Side-chain swaps in a nanobody against a thioesterase domain protein

The nanobody covers a patch of beta strands and neighboring loops on a thioesterase domain-containing protein from Pseudomonadota. This surface mixes acidic side chains and arginines with isoleucine, tyrosine and tryptophan.

Target sequence: MNERLHKLQSSPYVSRMGVRFDDHGDELTAILPYDEWLIGNPLIPALHGGAIGAFMEITASAGLLAFTELAALPKPIDVAVDYLRPGKPQDVYARASITRQGSRVANVRVDAWQERRASPIASLHGHFLIKPIKSGD

Starting nanobody: QVQLVESGGGLVRTGGSLRLSCAASGSISSYSLTKWYRQAPGLQREWIATIFSNGSTYYASSVEGRFTGSRENEETVYLYLNNLEPEDTAVYYCEVVDYDESGAYWGQGTQVTVSS

Modelled complex:
């Protein structure tokens, strides 16, 4: 796990949410462990949409840090979230895909799922400000 | 067709130790995680430990510092139970979550009984 990714995982916000990263080989999976405080609608019950959205944004940043040589943490420029089905009171898994990377901006997609990766509960599409490490630094 | 078998449970005195194992009947994807749960009679199943595919671990506060999980190989994960207390008496279960297959596999459990 690179130094920037470790710093993200240890940050107060990410740590408070309990988000973990499982990096193995050339893959990175983010995990949001279930906790009762994540429930947004107790009647279903369902996870809070804001928590799922924040989890996917964290996952996008983690993916960029894991697969790109960056000098700083990525910063979101804009994000759009599609909530596809209610999140059950279970762990949530997510992966980021870098769909385009320019010199200062990356376009990232995140799918979040619980039971089947092919049937996500939400997806995120966004643009992130990046600062790649330049050669000869 | 992966089948999971928990083993290593038994009767032990307070302060004693046990090693539980979670073994698969075939290869589990190297890209998976293993979770340990326990269930005492009349109570809900309680998550206690997670072992990630990269070997890192984290624990419920009720067992942190006493229990240690480790991955032996792609087919076997251990949970070391130390400084056991009567409150640790339960059936212990493992669950493996395969990230790529979108499935979870469960074992049938192994009984741990801690006497005073």
């Amino acid at each position: 796990m690179n130094e920037r990714l470790h710093k993200l995982q240890s940050s107060p916000y990410v740590s408070r949410m309990g988000v973990r990263f499982d990096d193995h080989g050339d893959e990175l999976t983010a995990i949001l462990p279930y906790d009762e405080w994540l429930i947004g609608n107790p009647l279903i019950p369902a996870l809070h949409g804001g928590a799922i959205g924040a989890f996917m944004e964290i996952t996008a940043s983690a993916g960029l840090l894991a697969f790109t040589e960056l000098a700083a943490l990525p910063k979101p420029i804009d994000v759009a979230v599609d909530y596809l089905r209610p999140g059950k009171p279970q762990d949530v898994y997510a992966r980021a895909s870098i769909t385009r990377q320019g010199s200062r901006v990356a376009n990232v997609r995140v799918d979040a799922w619980q039971e089947r990766r092919a049937s996500p509960i939400a997806s995120l599409h966004g643009h992130f400000l990046i600062k790649p490490i330049k050669s000869g630094d | 067709q992966v089948q999971l078998v928990e083993s290593g449970g038994g009767l032990v005195r307070t302060g004693g130790s046990l090693r539980l194992s979670c073994a698969a009947s075939g290869s589990i994807s190297s890209y998976s995680l293993t979770k340990w749960y326990r269930q005492a009679p009349g109570l809900q199943r309680e998550w206690i430990a997670t072992i990630f595919s990269n070997g890192s671990t984290y624990y419920a506060s009720s067992v942190e510092g006493r229990f240690t999980g480790s991955r032996e190989n792609e087919e076997t994960v251990y949970l070391y139970l130390n400084n056991l207390e009567p409150e640790d008496t339960a059936v212990y279960y493992c669950e493996v979550v395969d990230y790529d297959e979108s499935g979870a596999y469960w074992g049938q459990g192994t009984q741990v009984t801690v006497s005073s």

Every structure and binding outcome described here is computed rather than measured. Residues are numbered sequentially along each chain, not by an antibody scheme, and belong to the nanobody unless identified as the target's. Each mutant is made from, and compared with, the best design so far, called the working design.

Mutant 1. Leu33 in CDR1 grazes target Ile31 and Tyr93, while Phe52 in CDR2 rests against target Arg20, Asp22 and Ile31. What happens with glutamate in place of Leu33 and leucine in place of Phe52? Prediction: The pair is predicted to impair binding severely, and no reliable complex emerges. A charge beside nonpolar surface may be costly, but this mutant cannot separate the swaps.

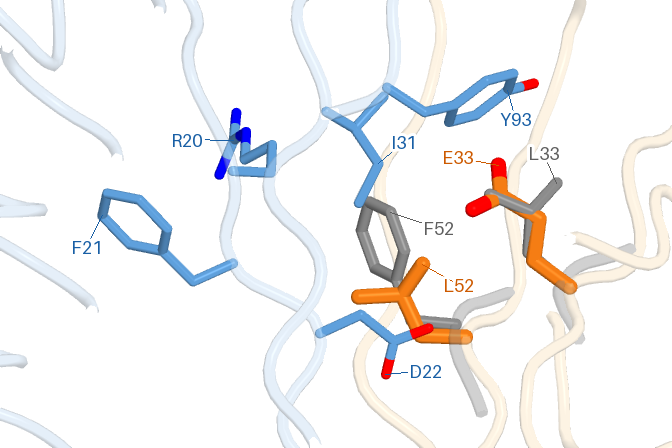
Glu33 and Leu52 are laid onto the earlier pose near target Arg20, Asp22, Ile31 and Tyr93, with old side chains gray, new ones orange and target residues blue. In every panel, a dashed line is a polar contact in that particular model; some don't hold up in repeat predictions, and the text doesn't count them.

Mutant 2. In CDR3, Tyr99 hydrogen-bonds to target Asp22 and lies against target Asp22, Thr29 and Tyr93, while Gly103 brushes target Glu115. How do leucine in place of Tyr99 and histidine in place of Gly103 fare? Prediction: They are computed to be unfavorable. Leu99 keeps target Thr29 and Tyr93 but loses target Asp22, and His103 finds no lasting partner. Lys35 and Ser102 gain contacts, while Asp100 loses its salt bridge to target Arg117. The polar losses may contribute, though neither swap is isolated.

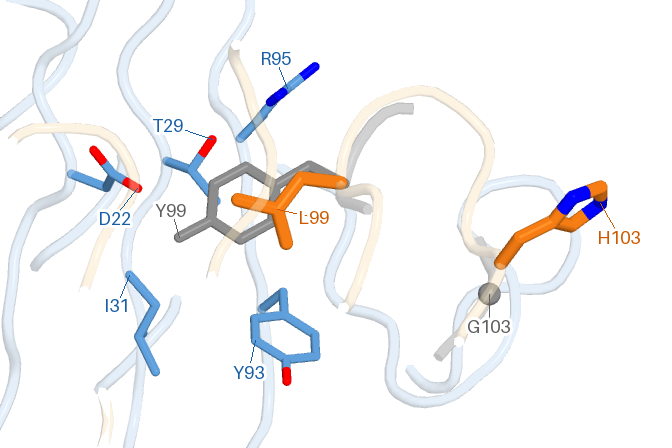
The swaps to Leu99 and His103 appear with target Asp22, Thr29 and Tyr93.

Mutant 3. Asn54 in CDR2 hydrogen-bonds to target Asp23 and, through its backbone, to target Asp22, while Leu33 just reaches target Ile31 and Tyr93. What about serine in place of Asn54 and isoleucine in place of Leu33? Prediction: This mutant comes out far behind in the prediction, without a dependable binding position. Serine may be too short for the acidic pair, or isoleucine's branching may fit poorly.

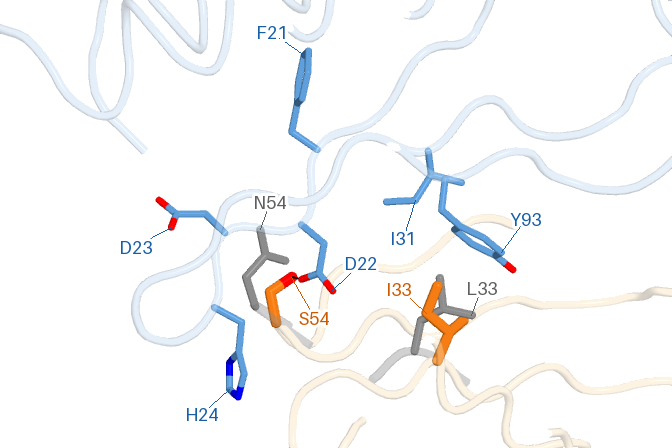
The swaps to Ser54 and Ile33 appear with target Asp22, Asp23, Ile31 and Tyr93.

Mutant 4. Ser56 in CDR2 has no regular target partner, and Ser102 in CDR3 leans on target Arg116. What does glycine in place of each do? Prediction: The pair is predicted to improve binding, and both swaps enter the working design. Gly102 only skims target Glu115 and Arg116, but Asp100 gains a backbone-to-backbone hydrogen bond with target Arg117. Tyr31 bonds to target Glu27 and Leu33 settles against target Tyr93, while Phe52 and Ser53 lose some contacts. Glycine's flexibility may let either loop seat differently.

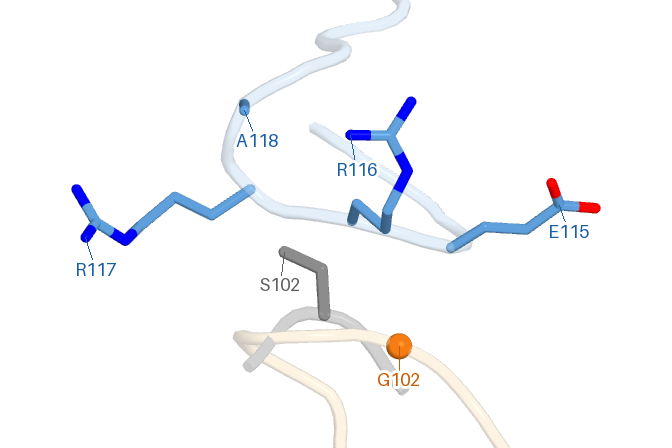
Glycine in place of Ser102 is shown with target Glu115, Arg116 and Arg117.

Mutant 5. Ser30 in CDR1 lightly touches target Asp22 and His24. What follows from aspartate in place of Ser30? Prediction: The swap is predicted to be tolerated, with no clear gain, and is not kept. Asp30 makes the same faint contacts, though Asn54 loses its backbone bond to target Asp22. The position is probably too peripheral for this charge to matter.

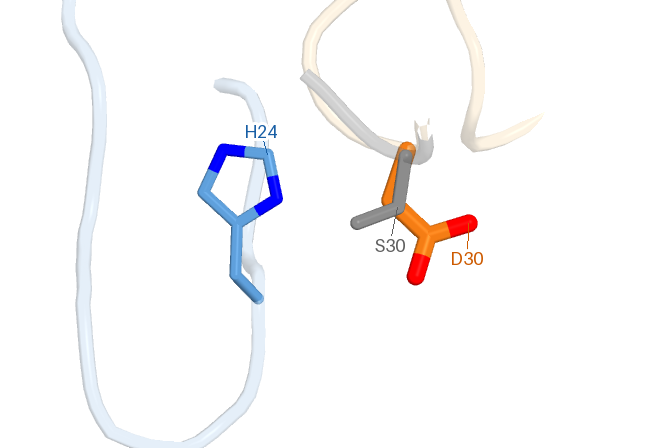
Aspartate in place of Ser30 is shown with target His24.

Mutant 6. Phe52 now lies against target Arg20 and Ile31. How does leucine in place of Phe52 fare alone? Prediction: It is predicted to be advantageous and joins the working design. Leu52 meets target Asp22 and Ile31, and Asn54 gains packing against target Asp22 and a hydrogen bond to target Asp23. The smaller side chain may let CDR2 sit closer. This also casts suspicion on Glu33 in mutant 1.

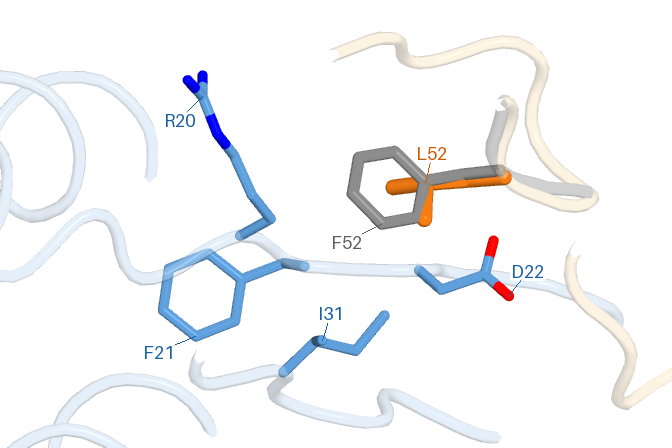
Leucine in place of Phe52 is shown with target Arg20, Asp22 and Ile31.

Mutant 7. Leu52 contacts target Asp22 and Ile31. Tyr99 rests on target Thr29 and Tyr93, bonding to target Asp22 and, by its backbone, target Trp113. What about glutamate in place of Leu52 and isoleucine in place of Tyr99? Prediction: The mutant comes out about level in the prediction and is not adopted. Glu52 forms a salt bridge with target Arg20 but approaches the like-charged target Asp22. Ile99 retains the tyrosine's contacts except the bond to target Asp22. Gains and losses, here and elsewhere, may cancel.

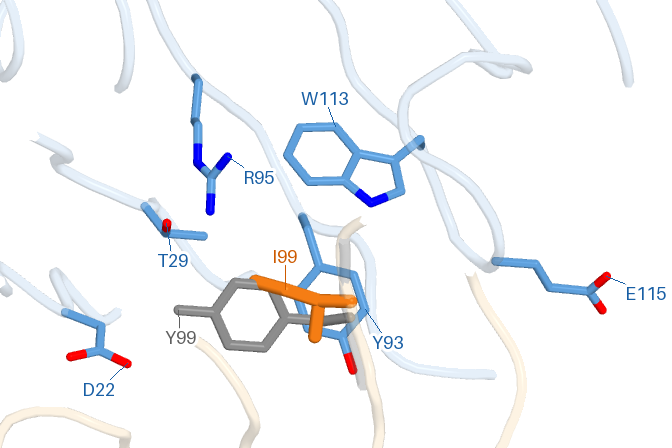
Isoleucine in place of Tyr99 is shown with target Asp22, Thr29, Tyr93 and Trp113.

Mutant 8. Asp100 in CDR3 forms salt bridges with target Arg95 and Arg117, and a backbone bond with the latter. What does tryptophan in place of Asp100 do? Prediction: It is predicted to be highly damaging, leaving no trustworthy complex. A bulky neutral ring probably cannot stand in for a small anion between arginines.

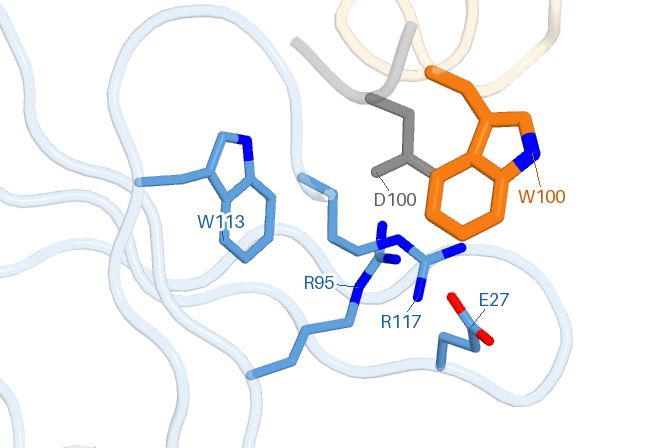
Tryptophan in place of Asp100 is laid onto the earlier pose near target Arg95, Trp113 and Arg117.

Mutant 9. Leu33 sits against target Tyr93. What happens with phenylalanine in place of Leu33? Prediction: The swap is computed to be unfavorable. Phe33 reaches both target Ile31 and Tyr93, so the contacts do not explain the result. The ring may fit the space less comfortably.

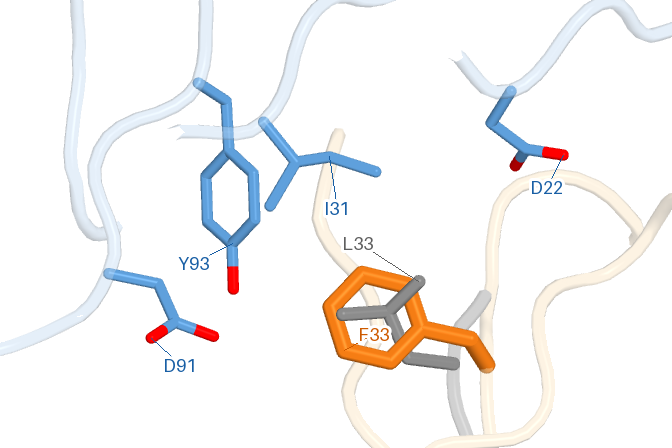
Phenylalanine in place of Leu33 is shown with target Ile31 and Tyr93.

Mutant 10. Leu52 touches target Asp22 and Ile31, and Asp100 pairs with target Arg95 and Arg117. How does phenylalanine in place of each fare? Prediction: Together they are predicted to be very harmful, and the nanobody cannot be placed reliably. Both may contribute, since one reverses mutant 6 and the other removes the same charge as mutant 8.

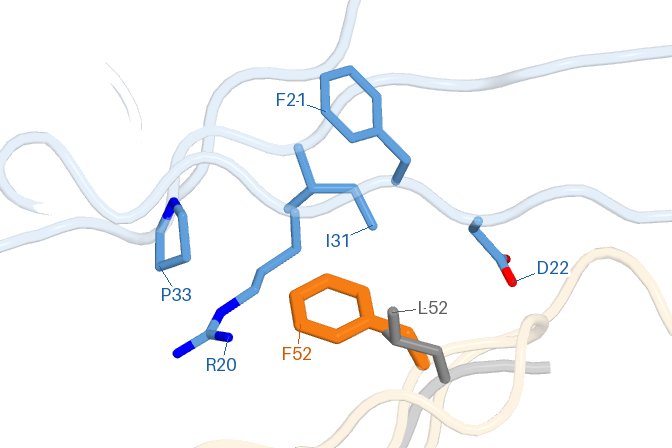
Phenylalanine in place of Leu52 is laid onto the earlier pose near target Arg20, Asp22 and Ile31.

Mutant 11. Tyr58 in CDR2 lies against target Arg20 and Pro33, and Val97 in CDR3 grazes target Tyr93. What about aspartate in place of Tyr58 and tryptophan in place of Val97? Prediction: This pair comes out behind in the prediction. Asp58 forms a salt bridge with target Arg20 but leaves target Pro33. Trp97 contacts target Tyr93 and Glu115, while Leu33 loses its hold on target Tyr93. The new contacts may not repay the lost packing.

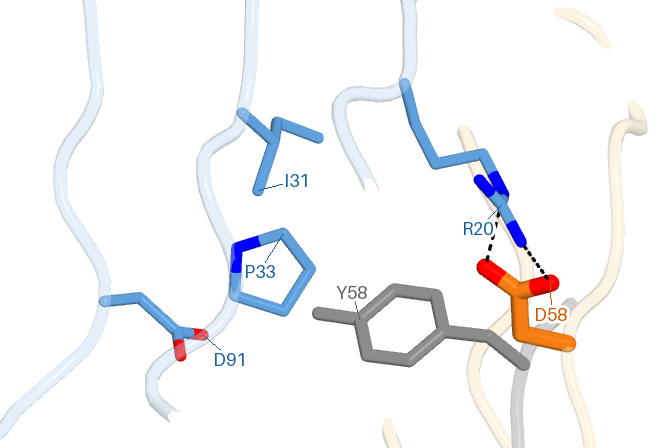
Aspartate in place of Tyr58 is shown with target Arg20 and Pro33.

Mutant 12. Tyr31 in CDR1 touches and hydrogen-bonds to target Glu27, and Leu52 meets target Asp22 and Ile31. What follows from glutamate in place of Tyr31 and aspartate in place of Leu52? Prediction: The swaps are predicted to impair binding greatly. Glu31 gains a salt bridge to target Arg95, but Asp52 sits close to target Asp22, and Asn54 loses contacts with target Phe21, Asp22 and Asp23. Charge repulsion may dislodge CDR2, although Glu31 could share the blame.

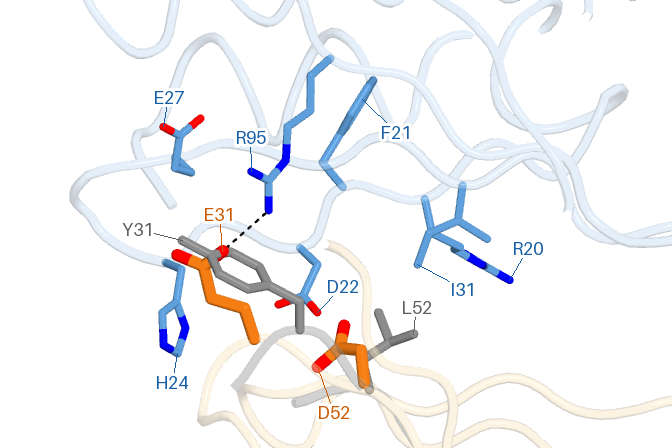
The swaps to Glu31 and Asp52 appear with target Asp22, His24, Glu27 and Arg95.

Mutant 13. Leu33 rests on target Tyr93, and Thr57 in CDR2 brushes target Arg20. How do asparagine in place of Leu33 and tyrosine in place of Thr57 fare? Prediction: The combination is predicted to be harmful. The Tyr57 backbone bonds to target Arg20, but Asn33 only skims target Asp22, Ile31 and Tyr93. Losing leucine's nonpolar fit is a plausible cause, though not an isolated one.

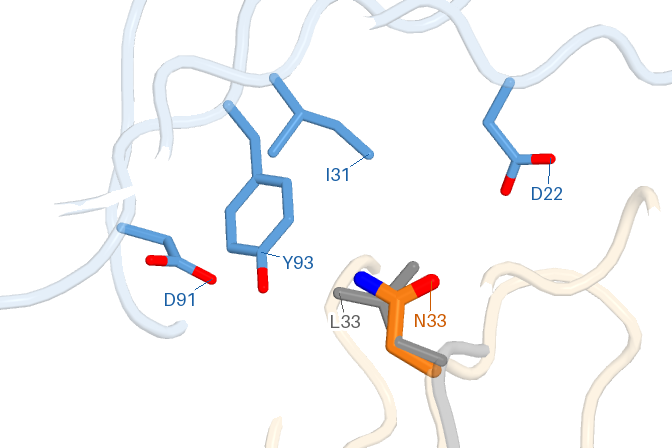
Asparagine in place of Leu33 is shown with target Asp22, Ile31 and Tyr93.

Mutant 14. Val97 just reaches target Tyr93, while Tyr99 bonds to target Asp22 and Trp113 and lies on target Thr29 and Tyr93. What about asparagine in place of Val97 and phenylalanine in place of Tyr99? Prediction: They are computed to be unfavorable. Asn97 grazes target Glu115. Phe99 meets target Tyr93 and Trp113 but has no hydroxyl for target Asp22, and Asp100 loses its backbone bond to target Arg117. A shift in CDR3 may matter, since mutant 7 stays level without that hydroxyl.

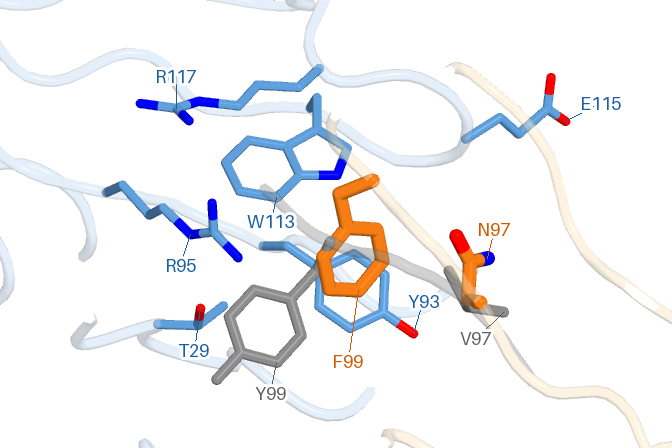
The swaps to Phe99 and Asn97 appear near target Tyr93, Trp113 and Glu115, with the old nanobody laid onto the new pose.

Mutant 15. Val97 has only slight contact with target Tyr93. What does aspartate in place of Val97 do? Prediction: It is predicted to be harmless but no clear help, so valine stays. Asp97 has no consistent target partner, Gly102 gains a backbone bond with target Glu115, and Tyr31 loses its bond to target Glu27. Valine's light touch seems dispensable.

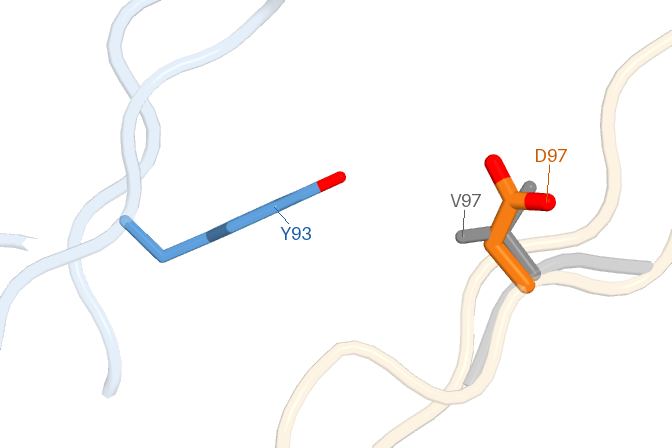
Aspartate in place of Val97 is shown with target Tyr93.

Mutant 16. Tyr58 covers target Arg20 and Pro33, and Asp98 in CDR3 brushes target Glu115. What happens with aspartate in place of Tyr58 and threonine in place of Asp98? Prediction: The pair is predicted to be damaging. Asp58 forms a salt bridge with target Arg20 without the ring's packing, Thr98 makes no lasting target contact, and Leu52 leaves target Ile31. Along with mutant 11, this suggests that the ring is worth more than the charge, though both mutants carry another swap.

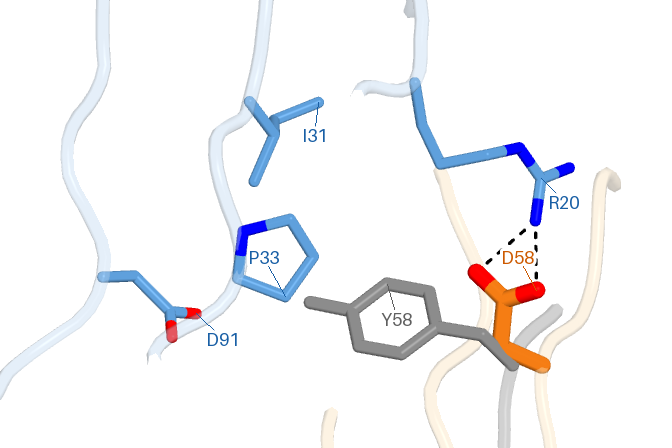
Aspartate in place of Tyr58 is shown with target Arg20, Ile31 and Pro33.

Mutant 17. In CDR3, Glu101 skims target Glu115 and Arg116, and Ala104 has no regular target contact. How do aspartate in place of Glu101 and serine in place of Ala104 fare? Prediction: The mutant comes out ahead in the prediction and becomes the working design. Asp101 makes a backbone-to-backbone hydrogen bond with target Arg117, while Ser104 remains unengaged. Lys35 and Val97 gain contacts with target Tyr93, and Ser53 with target His24, although Tyr31, Leu52 and Ser53 lose others. Either swap may reseat the loop.

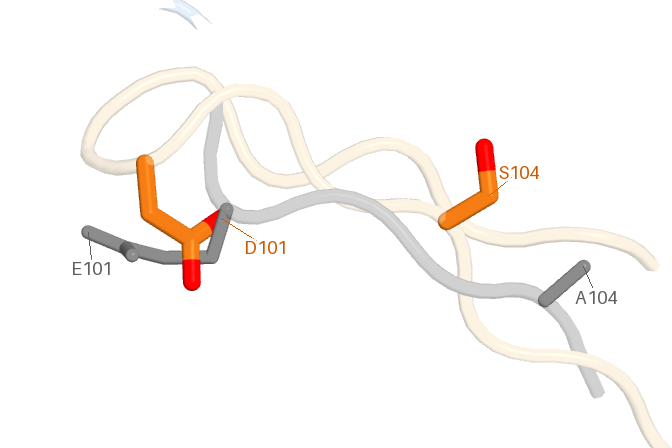
The swaps to Asp101 and Ser104 are shown, with no target residue near enough to draw.

The best design overall carries Leu52, Gly56, Asp101, Gly102 and Ser104, and it comes out far ahead of the start in the prediction, with a confidently modelled interface.

Final nanobody: QVQLVESGGGLVRTGGSLRLSCAASGSISSYSLTKWYRQAPGLQREWIATILSNGGTYYASSVEGRFTGSRENEETVYLYLNNLEPEDTAVYYCEVVDYDDGGSYWGQGTQVTVSS

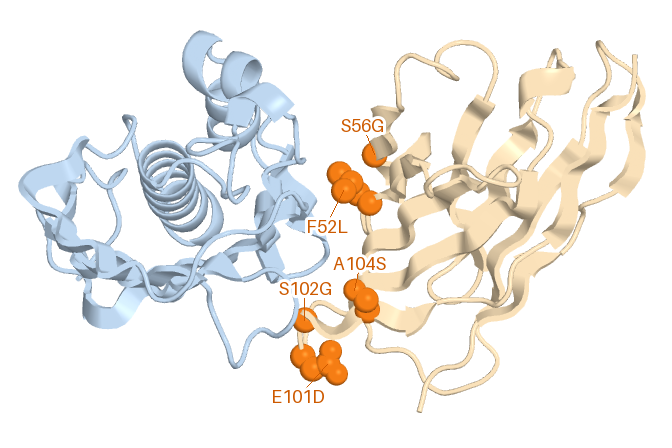
The whole final complex shows the target in pale blue and the nanobody in pale orange, with side chains that differ from the start as orange spheres.

Along target Asp22, Asp23 and His24, the predictions favor the neutral hydrogen-bonding residues Ser53 and Asn54, with leucine rather than phenylalanine at position 52. Over target Ile31 and Tyr93 they favor the medium-sized, nonpolar Leu33, as every mutant replacing it falls behind. Lys35 supplies a positive charge for target Asp91. Tyrosines carry much of the rest: Tyr31 on target His24 and Glu27, Tyr58 on target Arg20 and Pro33, and Tyr99 on target Asp22 and Thr29.

Near the target's arginines, the predictions favor a CDR3 with small and acidic residues and a backbone that can bond to target Arg117. They argue against aromatics in place of Asp100, even though its salt bridges are not evident in the final model. Less certainly, because these come from paired swaps, they also disfavor aspartate at positions 52 and 58. A new salt bridge is not enough to improve predicted binding on this surface when existing packing or hydrogen bonds are lost along the way.